Designing a minibinder for a cupin domain

A surface that mixes charged, aromatic and aliphatic side chains poses a chemical problem: a binder must cover the greasy patches while finding partners for the polar groups it shields from water. Our target, a cupin type-2 domain-containing protein from Pseudomonadota, presents such a surface.

Target sequence: MNTPREVLKAADIAAMEPDHSVHPLNENAVRLKRSLGDATGLTQLGFHLMTLMPGHESTEYHRHLYAEECVYVLSGTGEAIVGGQTHAIGPGDFMGFPRGGAAHTMLNTGALPLVYLVAGDRPEHDVCDYPKLGKRLYKAGADKVFVDLGTAPA

The starting minibinder has two helices, a short strand and an acidic tail: QSERERELERREEEKRELVERLDEAAETGNVDLFRAALYELAKDSDVFYISSDGSDSDDDSDDVDV

Co-folded model of the target and the binder:
Amino acid sequence: MNTPREVLKAADIAAMEPDHSVHPLNENAVRLKRSLGDATGLTQLGFHLMTLMPGHESTEYHRHLYAEECVYVLSGTGEAIVGGQTHAIGPGDFMGFPRGGAAHTMLNTGALPLVYLVAGDRPEHDVCDYPKLGKRLYKAGADKVFVDLGTAPA
Amino acid sequence: QSERERELERREEEKRELVERLDEAAETGNVDLFRAALYELAKDSDVFYISSDGSDSDDDSDDVDV
């Protein structure tokens, strides 16, 4: 049995099969993820190599109340929507999303894959707002409850 | 008012109380109370609950998700 590896070489990363996922609240948020942090044994910090194909979004427009996240773009181009404002993004650009800050998401508006590193902490509990959908997520580890913030009259 | 309507109103009030407890527990950093209220809320058939227990293809879409 091999011991955990702290160092992943570029060839090792290229050989990883990415996890394919679609966000439960956004069918256009189709992501290819290689978790470099998990592969090297990190638990309290998430660190992933992400790929969005043209036309896909990174997630549903949201904000975290207790987790922090950041992005560094490696290749490709697209748009970040942050606090209702659109920003062009491309290689070398960085975005930081502090706890309780502006809601955000990304869209690959280019013709090539949008490839970026995403990092963030993993607090024991978190709350996420989805402003466009009027929903809130309450999360403790893998357990997630989505709540509607308003109800139509019956 | 029908008995069914009163029961629905009671369930909705209970849900609002659990959500309030979740918000308060989160603000004070009381993870045990947060988890307890979350699990109580997860029992409500009208909420959308996702658990990864016993599944190797569980949704991980919110893990460090920008």

Every structure and binding outcome here is a computed estimate, not a measurement. Each candidate is compared with the baseline, the best design so far. Replacements are always in the binder, and target residues are identified as such.

Problem: Would F34L/L38Y/Y49K/S52Y strengthen the binder's grip?

Solution: No, the predicted grip is far weaker. In the baseline, Phe34 and Leu38 of the second helix cover target Tyr138, strand residue Tyr49 hydrogen-bonds to target Asp143, and loop residue Ser52 touches target Ala142. The candidate has no reliable placement, so its contacts cannot explain the loss.

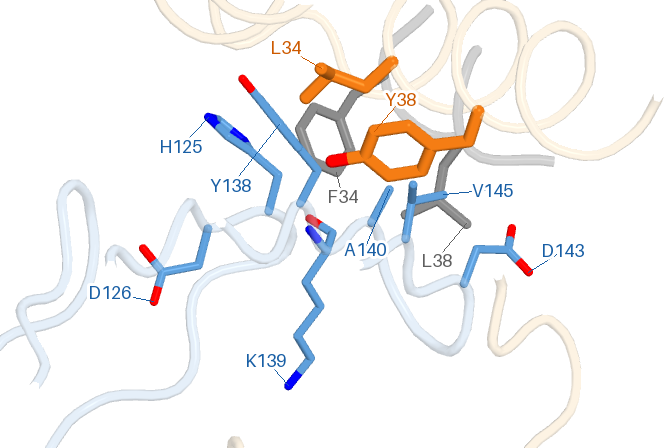
L38Y and F34L near target Tyr138 and Val145, with old side chains gray, new ones orange and target residues blue. Here and below, any dashes link polar atoms that lie close in one sampled model; the text goes by what most predictions agree on, which may be fewer bonds.

Problem: Is D23Y/I50Y/D62E/D65H likely to harm binding?

Solution: Yes, likely severely. Asp23 in the first helix and Asp62 and Asp65 in the tail originally form salt bridges with target Arg136, Lys144 and Arg31, respectively, while strand residue Ile50 touches target Phe146. Removing charges may be costly, but the new pose is too uncertain to tell.

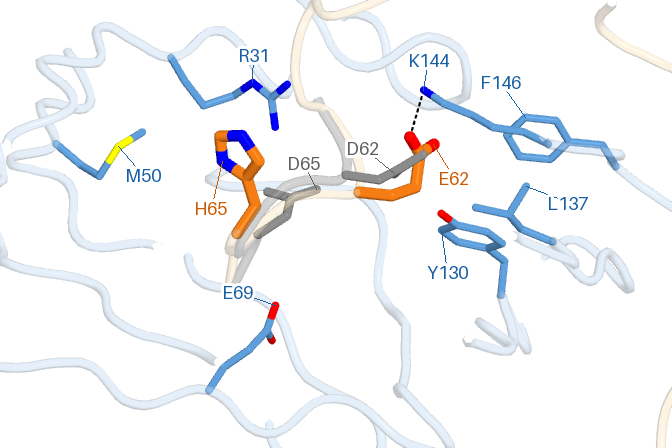
D62E and D65H near target Lys144 and Arg31.

Problem: Is the interaction likely to be reinforced by L38S/S52W?

Solution: No, likely undermined. Leu38 spans target Tyr138, Lys139 and Val145, whereas serine reaches only Val145. Trp52 trades target Ala142 for Asp143 and Val145. A small polar side chain at 38 probably leaves greasy surface uncovered, though tryptophan may share the blame.

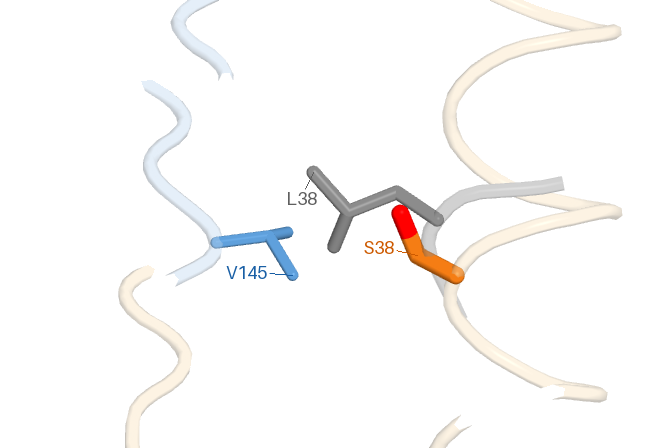
L38S beside target Val145, with the old binder overlaid on the new pose.

Problem: Does L22M/L41Q/I50F/D65Y improve binding, or is it a liability?

Solution: It is a predicted liability. In the helices, Met22 still meets target Tyr138, but polar Gln41 abandons target Val145. Phe50 loses the backbone pairing with target Lys144, and Tyr65 gives up the salt bridge to target Arg31. Any of these losses could matter.

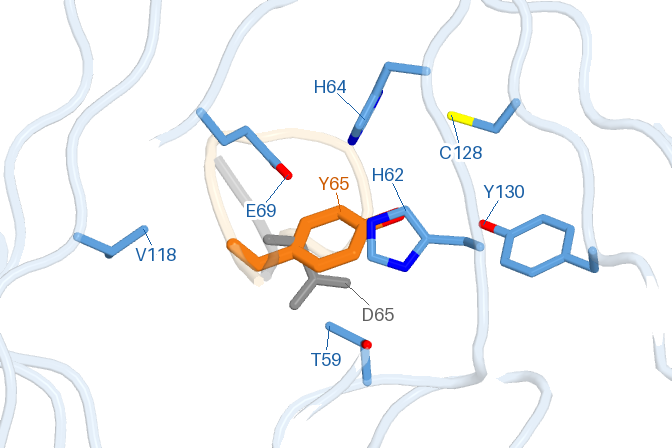
D65Y near target Thr59, His62 and Glu69.

Problem: Is binding preserved in the D23S/V47Q/Y49S/I50L variant?

Solution: No, predicted binding is reduced. Ser23 cannot keep the salt bridge to target Arg136. In and beside the strand, Gln47, Ser49 and Leu50 all lose their hold on the target's Asp143 to Phe146 stretch, suggesting that this edge has loosened.

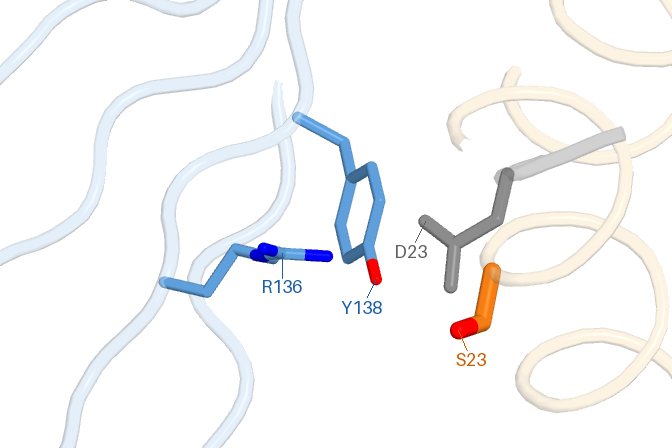
D23S beside target Arg136 and Tyr138.

Problem: Would V31S/G54L/V66Y tighten the binder's hold?

Solution: Yes, predicted binding strengthens, and the pose shifts. In the second helix, Ser31 adds hydrogen bonds to target Glu124 and His125 that valine's side chain cannot make. Loop position 54 still has no lasting contact. At the tail's tip, valine sits among target Val71, Phe97 and His104, whereas tyrosine lies against target His64 and Gly120 and hydrogen-bonds to the target's Asp121 backbone. The new polar bonds plausibly help, and this candidate becomes the baseline.

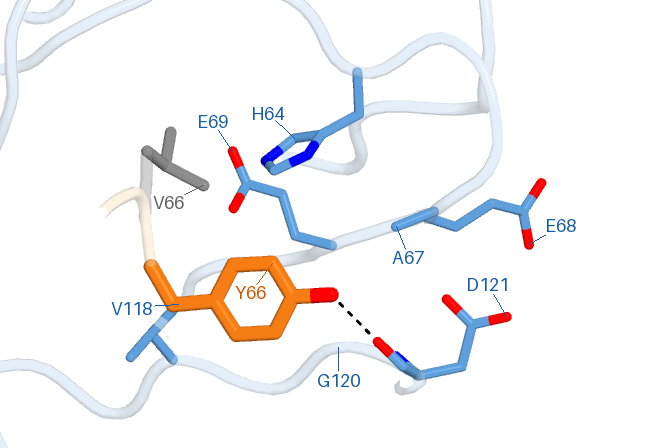
V66Y near target His64, Glu69 and Asp121, with the old binder overlaid on the new pose.

Problem: Is F48M/D65N likely to be harmful?

Solution: No, likely beneficial. Strand residue Met48 keeps the backbone pairing with target Phe146 and touches target Pro24 instead of Leu25. Asn65 retains hydrogen bonds to target His23 and Tyr130 and adds packing on target His64. Aspartate has no salt bridge in this pose, so a neutral amide may be easier to bury. Both replacements join the baseline.

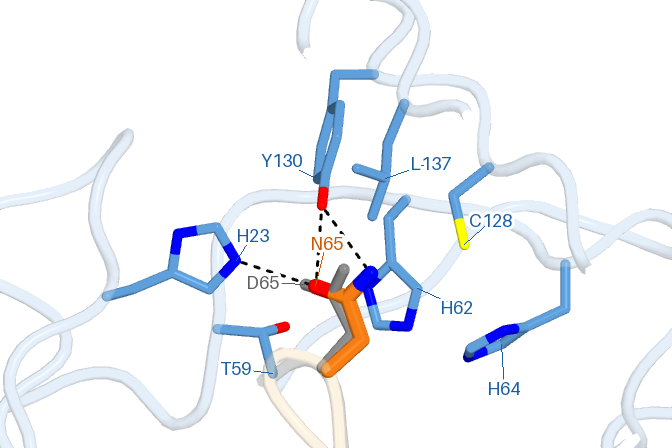
D65N among target His23, His62, His64 and Tyr130.

Problem: Is the interaction likely to be reinforced by E27H/Y39E/I50V/D63N?

Solution: No, likely badly undermined, and the pose moves. In the first helix, His27 makes a backbone hydrogen bond to target Tyr66. However, Glu39 in the second helix loses target Asp143, perhaps through charge repulsion, and shorter Val50 loses target Pro24. In the tail, neutral Asn63 forfeits aspartate's bonds to target His48 and Arg122.

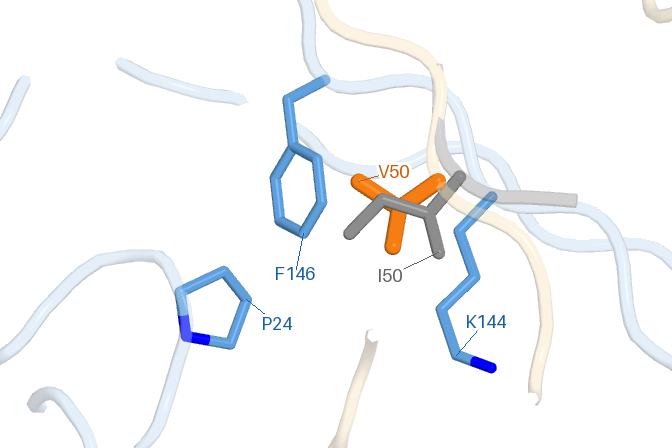
I50V near target Pro24, Lys144 and Phe146.

Problem: Does A37L/Y39R/D60S/V64I improve binding, or is it a liability?

Solution: It improves predicted binding. Arg39 turns a hydrogen bond with target Asp143 into a salt bridge, and tail residue Ile64 reaches target Phe146 while leaving target His23. These gains may outweigh Asp60's lost salt bridge to target Lys33. Helix position 37 stays off the interface. All four replacements enter the baseline.

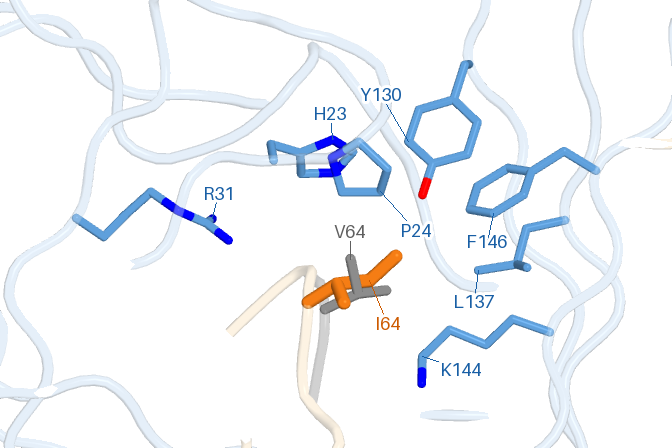
V64I near target Pro24, Lys144 and Phe146.

Problem: Is binding preserved in the R16Y/V19T/E20Q/D58E variant?

Solution: Yes, essentially preserved in the prediction. In the first helix, Tyr16 gains packing on target Ala152 and Pro153, and Thr19, shaped like valine, keeps target Tyr138 and Val147. Positions 20 and 58 remain peripheral. The added packing brings no net benefit, so the baseline stands.

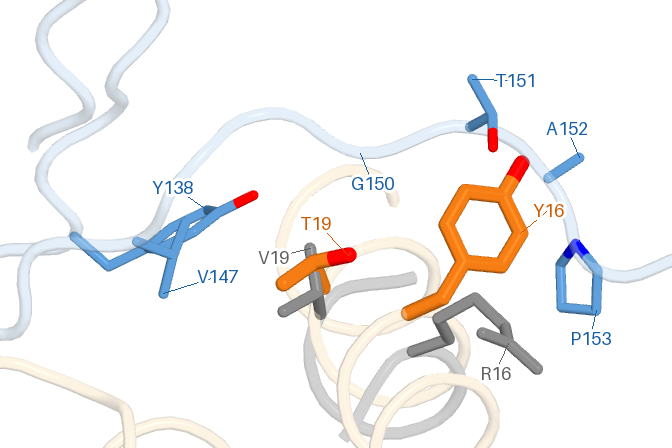
V19T and R16Y near target Tyr138, Val147 and Pro153.

Problem: Would V19L/L41A strengthen the grip?

Solution: No, the modelled grip weakens. Leu19 keeps valine's partners, target Tyr138 and Val147, but Ala41 no longer reaches target Val145. That lost nonpolar contact is the likelier cause.

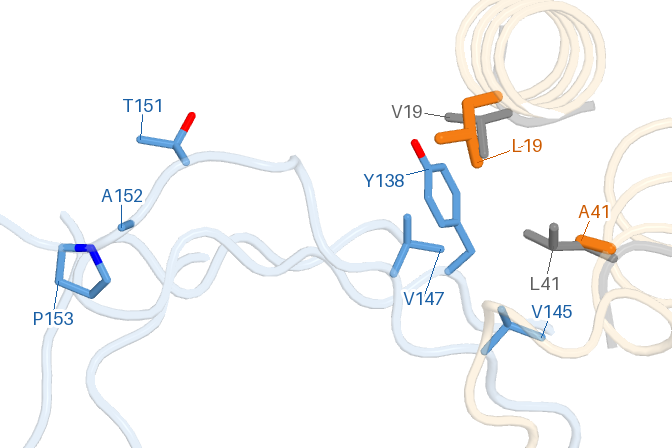
V19L and L41A near target Tyr138, Val145 and Val147.

Problem: Is A26L/M48Y/S51A/S52L likely to harm binding?

Solution: Yes, likely greatly. In the first helix, Leu26 touches more surface but loses alanine's backbone hydrogen bond to target His125. Around the strand, Tyr48 and Leu52 lose backbone pairing with target Phe146 and Ala142, and Ala51 lacks the hydroxyl that bonded to target Asp143. Extra bulk apparently cannot replace this network.

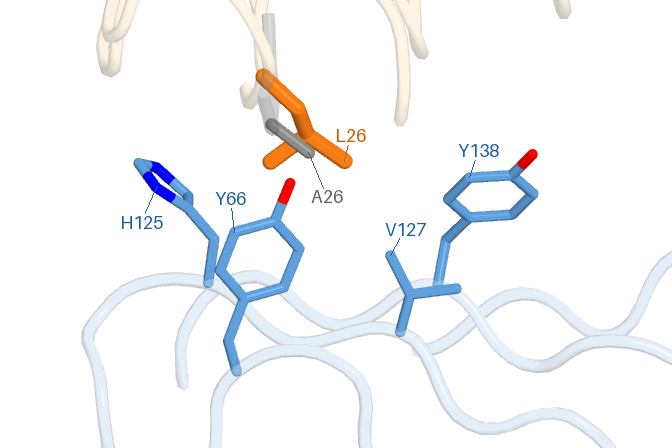
A26L near target Tyr66, His125 and Tyr138.

Problem: Is the interaction likely to be reinforced by V19L/S52P?

Solution: No, likely left as is, and the baseline stays. Leu19 again keeps its partners. Pro52 loses serine's hydrogen bonds to target Ala142 and Lys144 but rests against target Ala142 and Asp143. Tolerance of V19L here points to L41A as the earlier culprit.

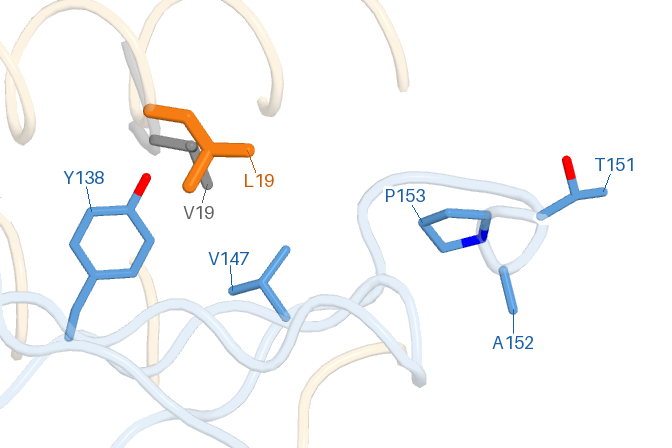
V19L beside target Tyr138 and Val147.

Problem: Does T28S/L41A/S52P improve binding, or is it a liability?

Solution: It is an expected liability. Helix position 28 stays clear of the target, and Pro52 sits as in the previous candidate. Ala41 only grazes target Val145, again suggesting that leucine's reach matters.

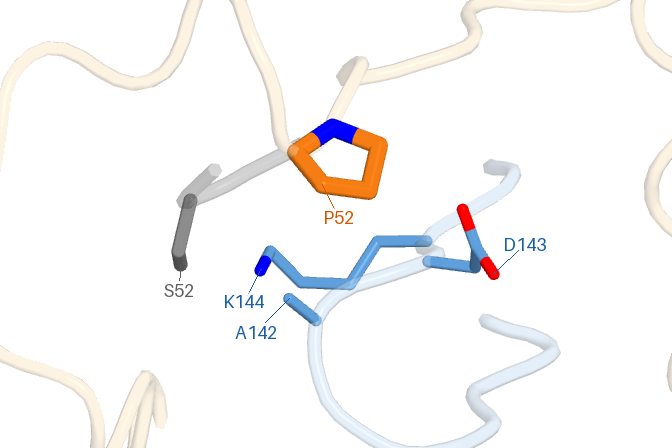
S52P beside target Ala142, Asp143 and Lys144.

Problem: Is binding preserved in the E12N/Y66R variant?

Solution: Yes, predicted binding is about unchanged, so the baseline remains. Helix position 12 has no steady partner either way. Like tyrosine, Arg66 lies along target Val118 and Gly120 and bonds to the target's Asp121 backbone. Its new salt bridge to target Glu69 may merely offset lost packing on target His64.

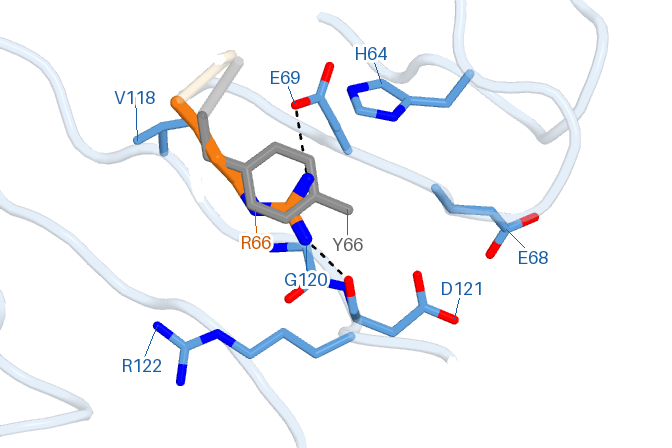
Y66R near target Glu69, Gly120 and Asp121.

Problem: Would A26E/D63E strengthen the binder's hold?

Solution: No, the predicted hold is much weaker. Glu63 keeps target His48 and Arg122 but loses a backbone bond to target Lys33. Glu26 loses the backbone bond to target His125, and nearby helix contacts fade. As with leucine, a larger residue at 26 may crowd the helices, though neither replacement is tested alone.

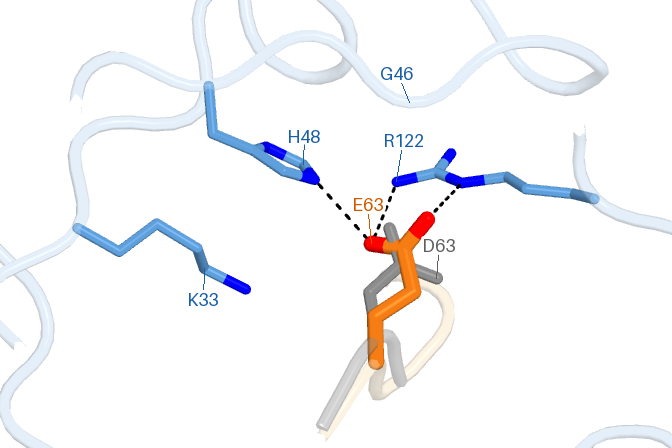
D63E near target Lys33, His48 and Arg122.

Problem: Is D23E/G29Q/L38I/S60F likely to be harmful?

Solution: Yes, likely harmful. Glu23 preserves the salt bridge to target Arg136, while loop residues Gln29 and Phe60 only skim the target. Ile38 loses target Asp143, and the binder's Tyr66 slips away from target His64. These modest changes do not identify a cause.

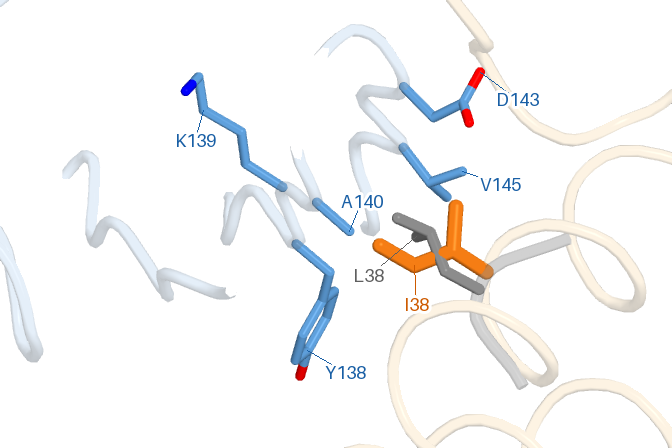
L38I near target Tyr138, Asp143 and Val145.

Problem: Is the interaction likely to be reinforced by V19M/V47A/Y66V?

Solution: No, likely sharply undermined, with a shifted pose. Met19 keeps target Tyr138 and Val147, but Ala47 loses valine's packing on target Val145. Val66 returns to the pocket by target Phe97, giving up the bond to target Asp121. That position may need a long, hydrogen-bonding side chain, although V47A could also contribute.

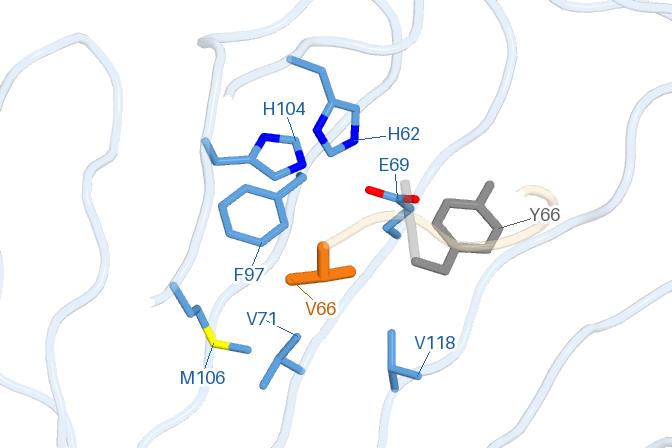
Y66V near target Val71, Phe97 and His104, with the old binder overlaid on the new pose.

The best design combines V31S/G54L/V66Y, F48M/D65N and A37L/Y39R/D60S/V64I. Its predicted binding is far better than the starting design's, and its interface is modelled with confidence.

Final sequence: QSERERELERREEEKRELVERLDEAAETGNSDLFRALLRELAKDSDVMYISSDLSDSDDSSDDINY

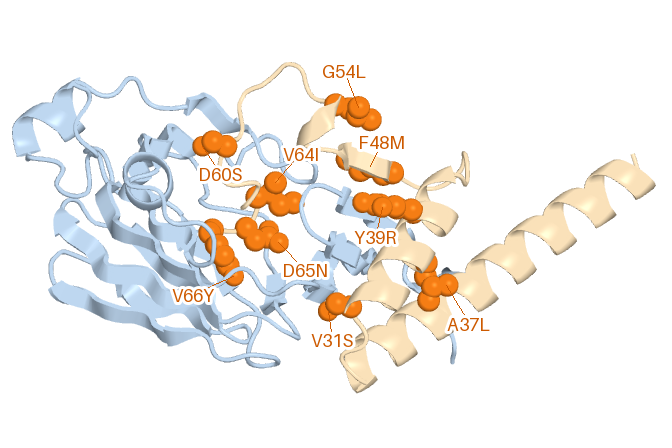
The final complex, with the target pale blue, the binder pale orange and side chains that differ from the start as orange spheres.

What does this target want? Since replacements came in groups, individual preferences are inferences. The predictions favor nonpolar cover for target Tyr138 and Val145 from binder Phe34, Leu38, Leu41 and Val47, with a small alanine at 26. They favor a strand, including Met48 and Ile50, that pairs with the backbone of target Lys144 and Phe146. Around this core, they favor binder Asp23 facing target Arg136, Ser31 facing target His125, Arg39 facing target Asp143, and Asp63 facing target Arg122. The preferred tail ends in nonpolar Ile64, neutral Asn65, and tyrosine or arginine at 66.

Binder positions 19 and 52 tolerate some variety. The predictions disfavor shrinking the side chains around target Val145, enlarging binder residue 26, placing an acid opposite target Asp143, and disrupting the strand pairing.